# Mutating a helical minibinder against a DUF7768 protein

The starting design was a helical minibinder of 90 residues that the prediction could not place with confidence on its target, a DUF7768 domain-containing protein from Eubacteriales.

Target sequence: MLIYVAHPYNNEEKNKREVEEIIKTLVTNNPEHTFLSPIHTFGFMYDFVENYAQGINMCFNLLSICDRLILCGDWENSKGCKLEKGFAELRGIPTSIYDGGGIIN

Starting binder sequence: DKDEEFFKEFIIFFENFDLSDRIVDEVFKVAYKYFKKNGFDPEDFKEVIKKIAKAIKKFEDVFEDLDPEEIEEIVKLFMELIIEKKKKKK

Predicted complex (target, then binder):
């Protein structure tokens, strides 16, 4: 499966490093799945995009080709994560909260 | 008149739905465009409006710092998803 790993970013390296460790754990326990990080895919564009809607639309396009969404970190206080969760719900993309990298079927 | 029916149904629904007027204005703009494009079916329209309102309500705080054009664009993205899913079910 192709799995979208959502995490708060706010242009902070700490958030980027947290996602890296989460994905290493997920890959170790689920070698048959592929994990995408929107932070690592589009994070370098944070100060470039002219408005918030442009940035989130790029994330939605990426999420739209994924089989599942995993919410990580303090996602409940992240506007981006909340919108990604809303998109996934409407698209019918299964959503879960990161649980330490358990088996994903 | 289908336009009058659209306005009436929209107003009745949002008078009883807790969502800021600023966001409701953008929902109206997007919903009306899709109503004109796809034709008005009272059951389809009511269902679409209910779904978009509930989705947007969950993320109302996200829009606090966004301008009207940004709100409109995000509402458009969610509206397209709802309309696409409904067409596939038919």
């Amino acid at each position: 499966m192709l799995i979208y790993v959502a995490h708060p970013y706010n242009n902070e390296e700490k958030n980027k490093r947290e996602v890296e460790e989460i994905i290493k754990t997920l890959v170790t326990n689920n070698p048959e799945h592929t994990f995408l990080s929107p932070i690592h895919t589009f994070g370098f564009m944070y100060d470039f995009v002219e408005n918030y809607a442009q940035g989130i639309n790029m994330c939605f396009n990426l999420l739209s080709i994924c089989d599942r969404l995993i919410l990580c970190g303090d996602w409940e206080n992240s506007k981006g994560c909340k919108l990604e969760k809303g998109f996934a719900e409407l698209r019918g993309i299964p959503t879960s909260i990161y649980d330490g990298g358990g088996i994903i079927n | 008149d289908k336009d009058e029916e659209f306005f009436k149904e929209f107003i009745i629904f949002f008078e009883n739905f807790d969502l800021s007027d600023r966001i409701v204005d953008e929902v109206f703009k997007v919903a009306y465009k899709y109503f004109k494009k796809n034709g008005f079916d009272p059951e389809d329209f009511k269902e679409v409006i209910k779904k978009i309102a509930k989705a947007i309500k969950k993320f109302e705080d996200v829009f606090e710092d966004l301008d009207p054009e940004e709100i409109e664009e995000i509402v458009k993205l969610f509206m397209e998803l709802i309309i696409e899913k409904k067409k596939k079910k038919k």

Every structure and every change in binding described here was computed, and none was measured. Each variant was made from, and compared with, the parent sequence, meaning the best design up to that point. All mutations were in the binder.

## 1. L66K and L77E

Together, L66K in a loop and L77E in helix 4 were predicted to weaken binding. Both exchanged a leucine for a charged residue, which can be costly if the side chain is buried. Neither design had a reliable placement, however, so contacts could not explain the result.

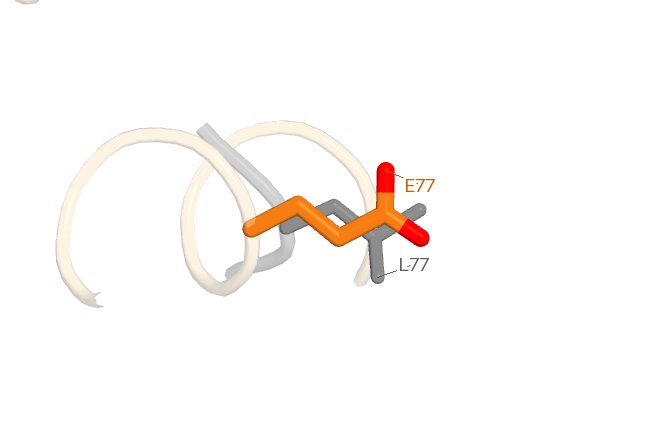
L77E, with the old binder laid onto the new pose, the old side chain gray and the new one orange; target residues, blue in other close-ups, are too distant to be drawn. Throughout, dashed lines are the polar contacts of just the one model drawn; the discussion ignores those that don't recur across predictions.

## 2. L66I and F78M

The variant carrying L66I in the loop and F78M in helix 4 came out behind in the prediction. Its position on the target remained uncertain. Both mutations preserved hydrophobic character, which suggested that side-chain shape or size mattered at one or both sites.

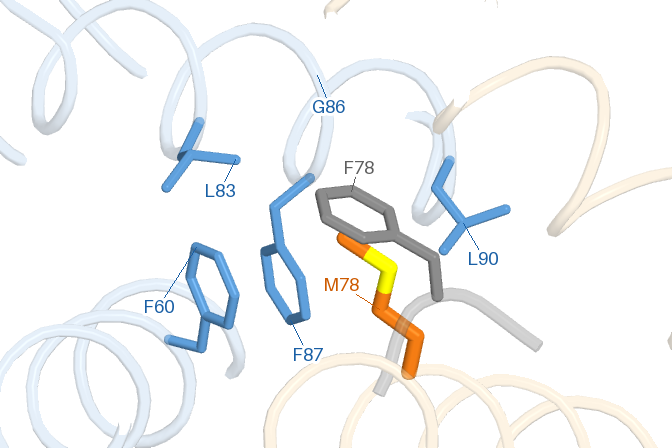
F78M, with target residues F60, L83, G86, F87 and L90.

## 3. F59W and I82F

Predicted affinity was lower with F59W in helix 3 and I82F in helix 4. These larger aromatic side chains did not give the binder a well-defined placement, and their effects could not be separated. The starting design remained the parent sequence.

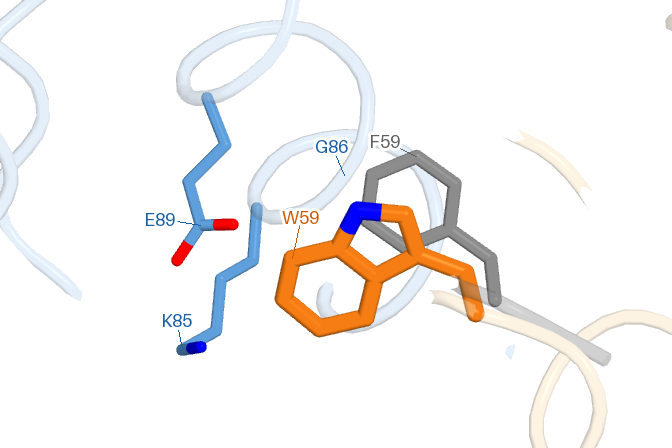
F59W, with the old binder laid onto the new pose, beside target residues K85, G86 and E89.

## 4. K85M

With K85M in helix 4, the design was predicted to bind more tightly. It now docked with confidence, and binder M85 lay against target R91. A lysine there would probably have been repelled by the arginine, whereas methionine offered an uncharged, flexible chain that could rest along its hydrocarbon portion. K85M was carried forward.

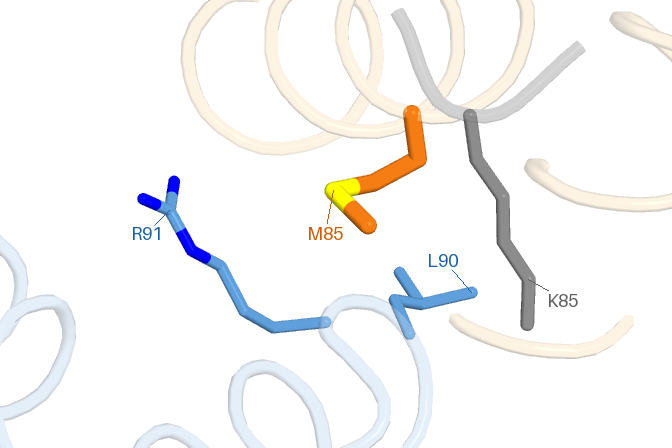
K85M, with target residues L90 and R91.

## 5. I52L

The predicted effect of I52L, in helix 3, was positive. Neither side chain made a consistent contact with the target, so the interface offered no direct explanation. Leucine generally suits a helix better than the β-branched isoleucine and may have helped the binder's own fold. I52L joined K85M in the parent sequence.

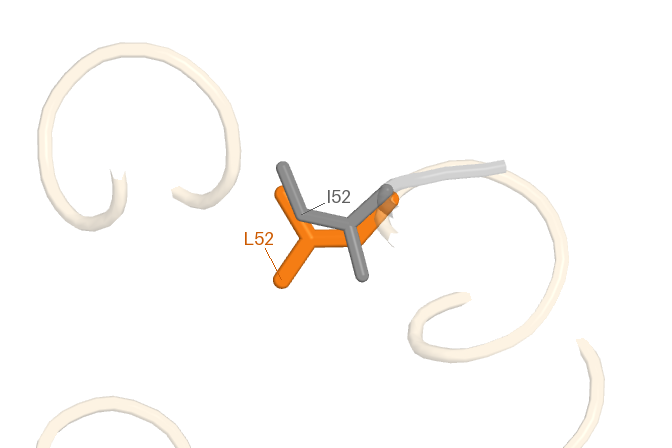
I52L, with no target residue near enough to be drawn.

## 6. F59Y and E70D

Combining F59Y in helix 3 with E70D in helix 4 gave a variant that came out ahead in the prediction. Binder F59 had rested against target L83 and G86. Y59 instead met target K82, K85 and G86 and formed hydrogen bonds with K85 and E89, its hydroxyl adding a polar group that phenylalanine lacked.

Binder E70 had only grazed target N51 and Y52, while the shorter D70 sat against Y52 and A53 and hydrogen-bonded to the A53 backbone. Elsewhere, binder F63 gained contact with target L83 as binder F78 lost it, binder D65 reached target K79, and binder K58 approached the similarly charged target K85. This comparison alone could not divide the credit between the mutations, and both were kept.

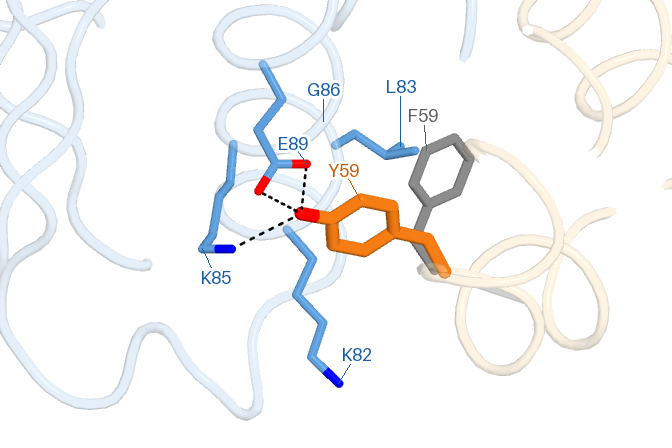
F59Y, with target residues K82, L83, K85, G86 and E89.

## 7. D61M and D70F

D61M in helix 3, paired with D70F, was predicted to make binding far weaker. In the parent sequence, binder D61 formed a salt bridge with target K82, and binder D70 accepted a hydrogen bond from the backbone of target A53. The hydrophobic replacements could supply neither interaction, and the binder could no longer be placed reliably. Either mutation, or both, could have been responsible.

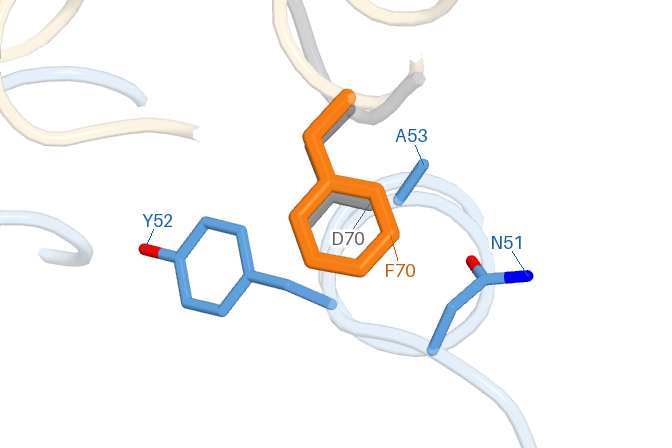
D70F, with target residues N51, Y52 and A53.

## 8. E26T

E26T, in helix 2, left predicted affinity about the same. Neither glutamate nor threonine engaged the target consistently, so the lost charge apparently had little role at the interface. The mutation was not kept.

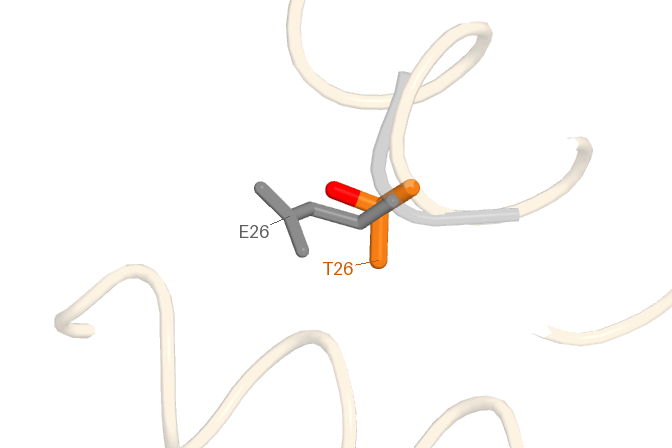
E26T, with no target residue close enough to appear.

## 9. D70N and K88T

The helix 4 pair D70N and K88T came out roughly level with the parent sequence in the prediction. Binder N70 stayed against target Y52 and hydrogen-bonded to the backbone of Y52 and A53, suggesting that a short neutral amide could stand in for aspartate. Binder K88 had been near the positive charge of target R91, whereas T88 made no lasting contact. Opposing effects might have cancelled, and neither mutation was adopted.

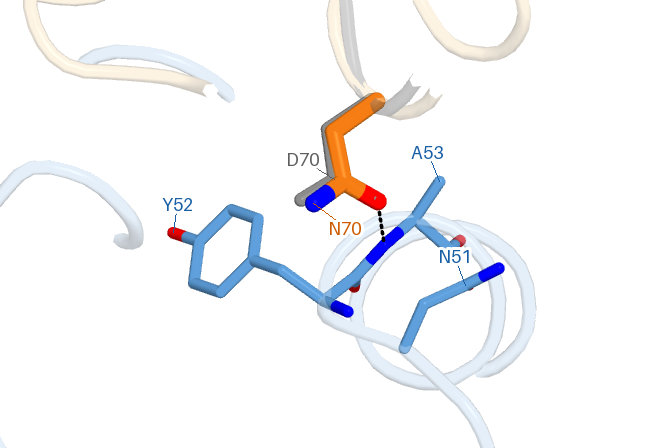
D70N, with target residues N51, Y52 and A53.

## 10. I82Q

The I82Q variant was predicted to bind more weakly and was set aside. Binder I82, in helix 4, had fitted against target L90, but glutamine hardly reached it. The polar amide was probably a poorer partner for leucine than the branched hydrocarbon it replaced.

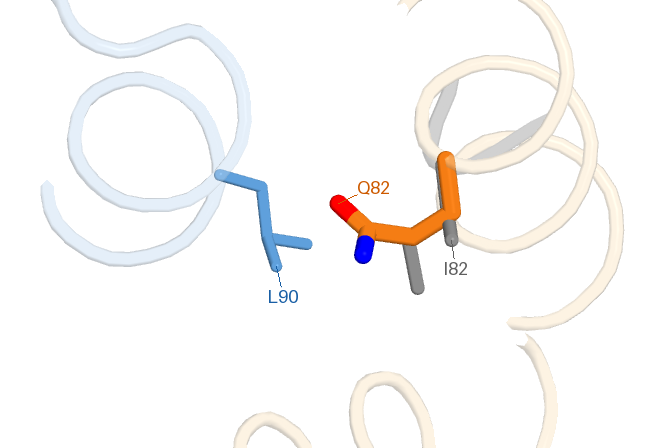
I82Q, with target residue L90.

## 11. D61S

The predicted effect of D61S was about neutral, and the parent sequence stood. The salt bridge from binder D61 to target K82 gave way to a glancing contact from serine. That ion pair apparently contributed little, as is common when water competes for the charges. The large loss in variant 7 was therefore unlikely to have come from this salt bridge alone.

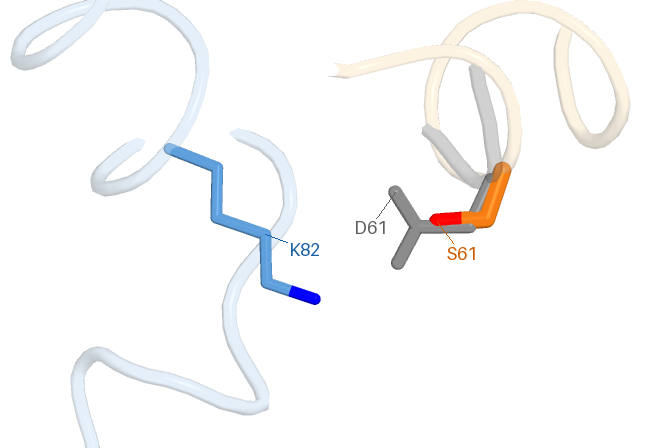
D61S, with target residue K82.

## 12. Y59Q

Y59Q lowered predicted affinity. Glutamine still touched target K82 and hydrogen-bonded to its backbone, but lacked the tyrosine's contacts with target K85, G86 and E89. Binder F78 also lost contact with target G86, and binder K58 was no longer close to target K85. Hydrogen-bonding ability alone seemed insufficient here, perhaps because a broad ring was needed to cover the surface left open by the target's glycine. Y59 was retained.

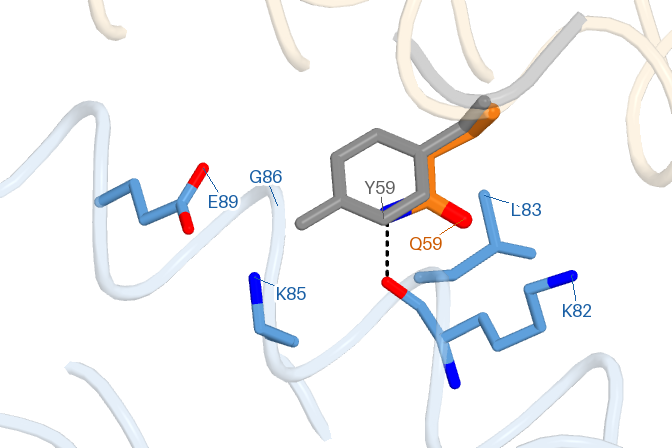
Y59Q, with target residues K82, L83, K85, G86 and E89.

## 13. Y59P

With Y59P, the design came out far behind in the prediction. Proline held none of the tyrosine's contacts. Binder K58 also lost its salt bridge to target E89, and binder F63 left target L83. New contacts from binder F78 to target L83, and from binder D70 to the backbone of target Y52, did not compensate. Proline lacks the backbone NH that a helix relies on, so it probably distorted helix 3 as well as removing the aromatic ring.

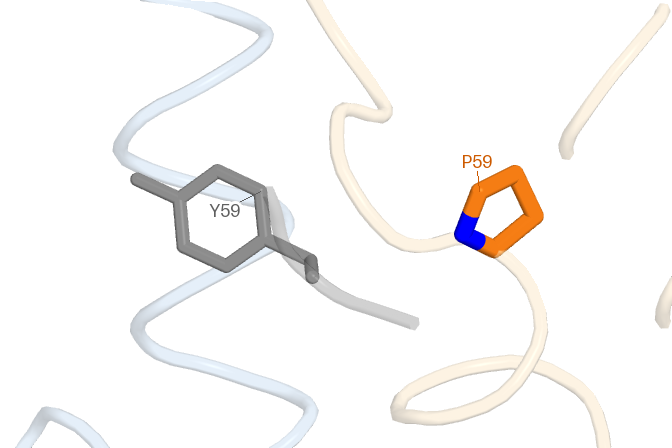
Y59P, with the old binder laid onto the new pose and no target residue near enough to be drawn.

## 14. V62I

V62I, in helix 3, was inferior by the score and was not kept. Valine and isoleucine both lay against target K79, K82 and L83, so the contacts did not account for the difference. One possibility was that the extra carbon crowded a space that valine already filled.

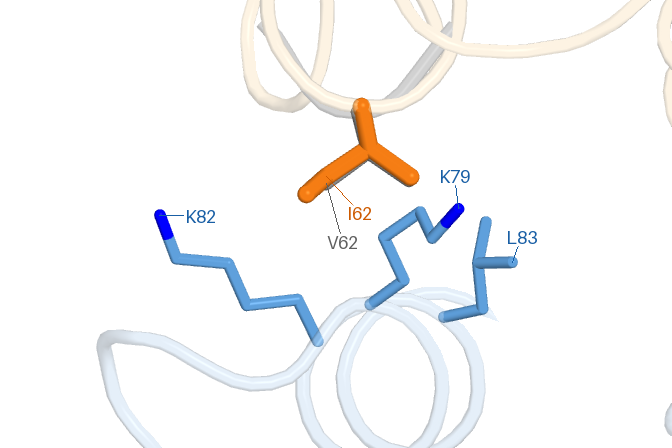
V62I, with target residues K79, K82 and L83.

## 15. D70E

Restoring the original glutamate with D70E made little difference to predicted affinity. Binder E70 touched target Y52, but the contact and backbone hydrogen bond with target A53 disappeared, and binder I74 also lost touch with A53. These interactions were apparently dispensable here. Because this variant undid only one mutation of variant 6, it pointed to F59Y as the main source of that gain. The parent sequence kept D70.

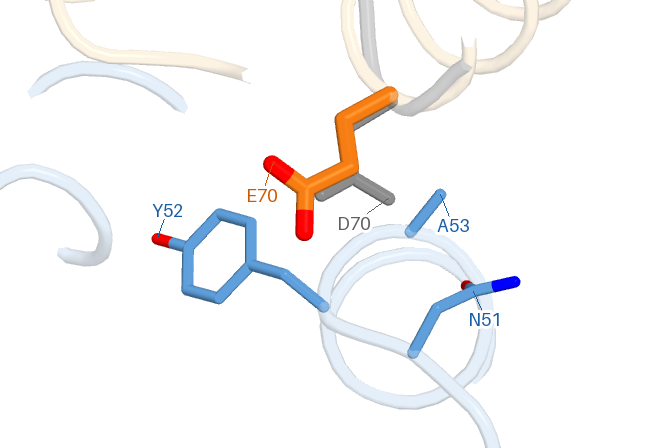
D70E, with target residues N51, Y52 and A53.

## 16. F63M

The helix 3 mutation F63M had a strongly negative predicted effect. Binder F63 had pressed against target L83, which methionine only brushed. Binder Y59 lost its packing and hydrogen bond with target K85 while gaining a hydrogen bond to the backbone of target G86, and binder I74 parted from target A53. The rigid phenyl ring may thus have both covered L83 and held neighboring binder residues in position.

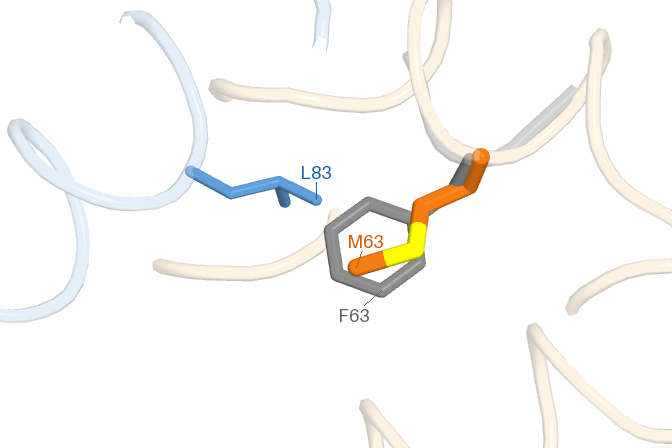
F63M, with target residue L83.

## 17. D70Q

Predicted affinity fell with D70Q. Binder Q70 remained against target Y52 but lost the contact and hydrogen bond with target A53. Glutamate had lost these too without a penalty, so the contacts did not explain the outcome. Possibly the site tolerated extra length, as in glutamate, or loss of charge, as in asparagine, but not both.

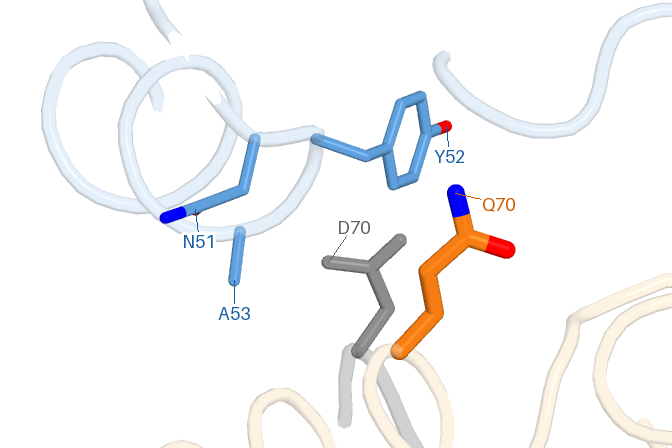
D70Q, with target residues N51, Y52 and A53.

## The best design and what the target favored

Variant 6 was the best design overall, carrying I52L, F59Y, E70D and K85M. It came out far ahead of the starting design in the prediction, with a confidently modelled interface.

Final binder sequence: DKDEEFFKEFIIFFENFDLSDRIVDEVFKVAYKYFKKNGFDPEDFKEVIKKLAKAIKKYEDVFEDLDPEDIEEIVKLFMELIIEMKKKKK

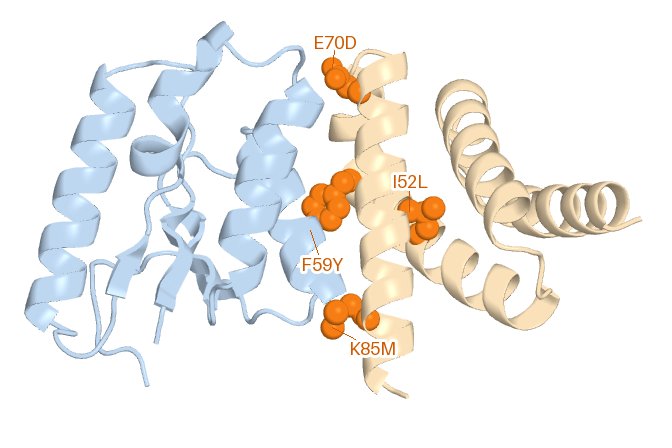
The whole final complex, with the target pale blue, the binder pale orange and the side chains that differ from the start as orange spheres.

The predictions favored a hydrophobic face built from binder helices 3 and 4. On helix 3, the preferred residues were tyrosine at 59, reaching target K85, G86 and E89, a compact valine at 62, and phenylalanine at 63 against target L83. On helix 4, binder I74, L77, F78, L81 and I82 covered a patch that included target I56, F60, L83, F87 and L90. Methionine was preferred to lysine at binder position 85, beside target R91, and leucine to isoleucine at binder position 52, outside the interface.

The polar contacts tested were more forgiving. Binder K58, D61, D65 and E84 paired with target E89, K82, K79 and R91 respectively, although serine served about as well at 61. Binder position 70 accepted aspartate, glutamate or, alongside K88T, asparagine. The predictions argued against glutamine at binder positions 59, 70 or 82, isoleucine at 62, and above all proline at 59, methionine at 63, or the hydrophobic pair D61M and D70F.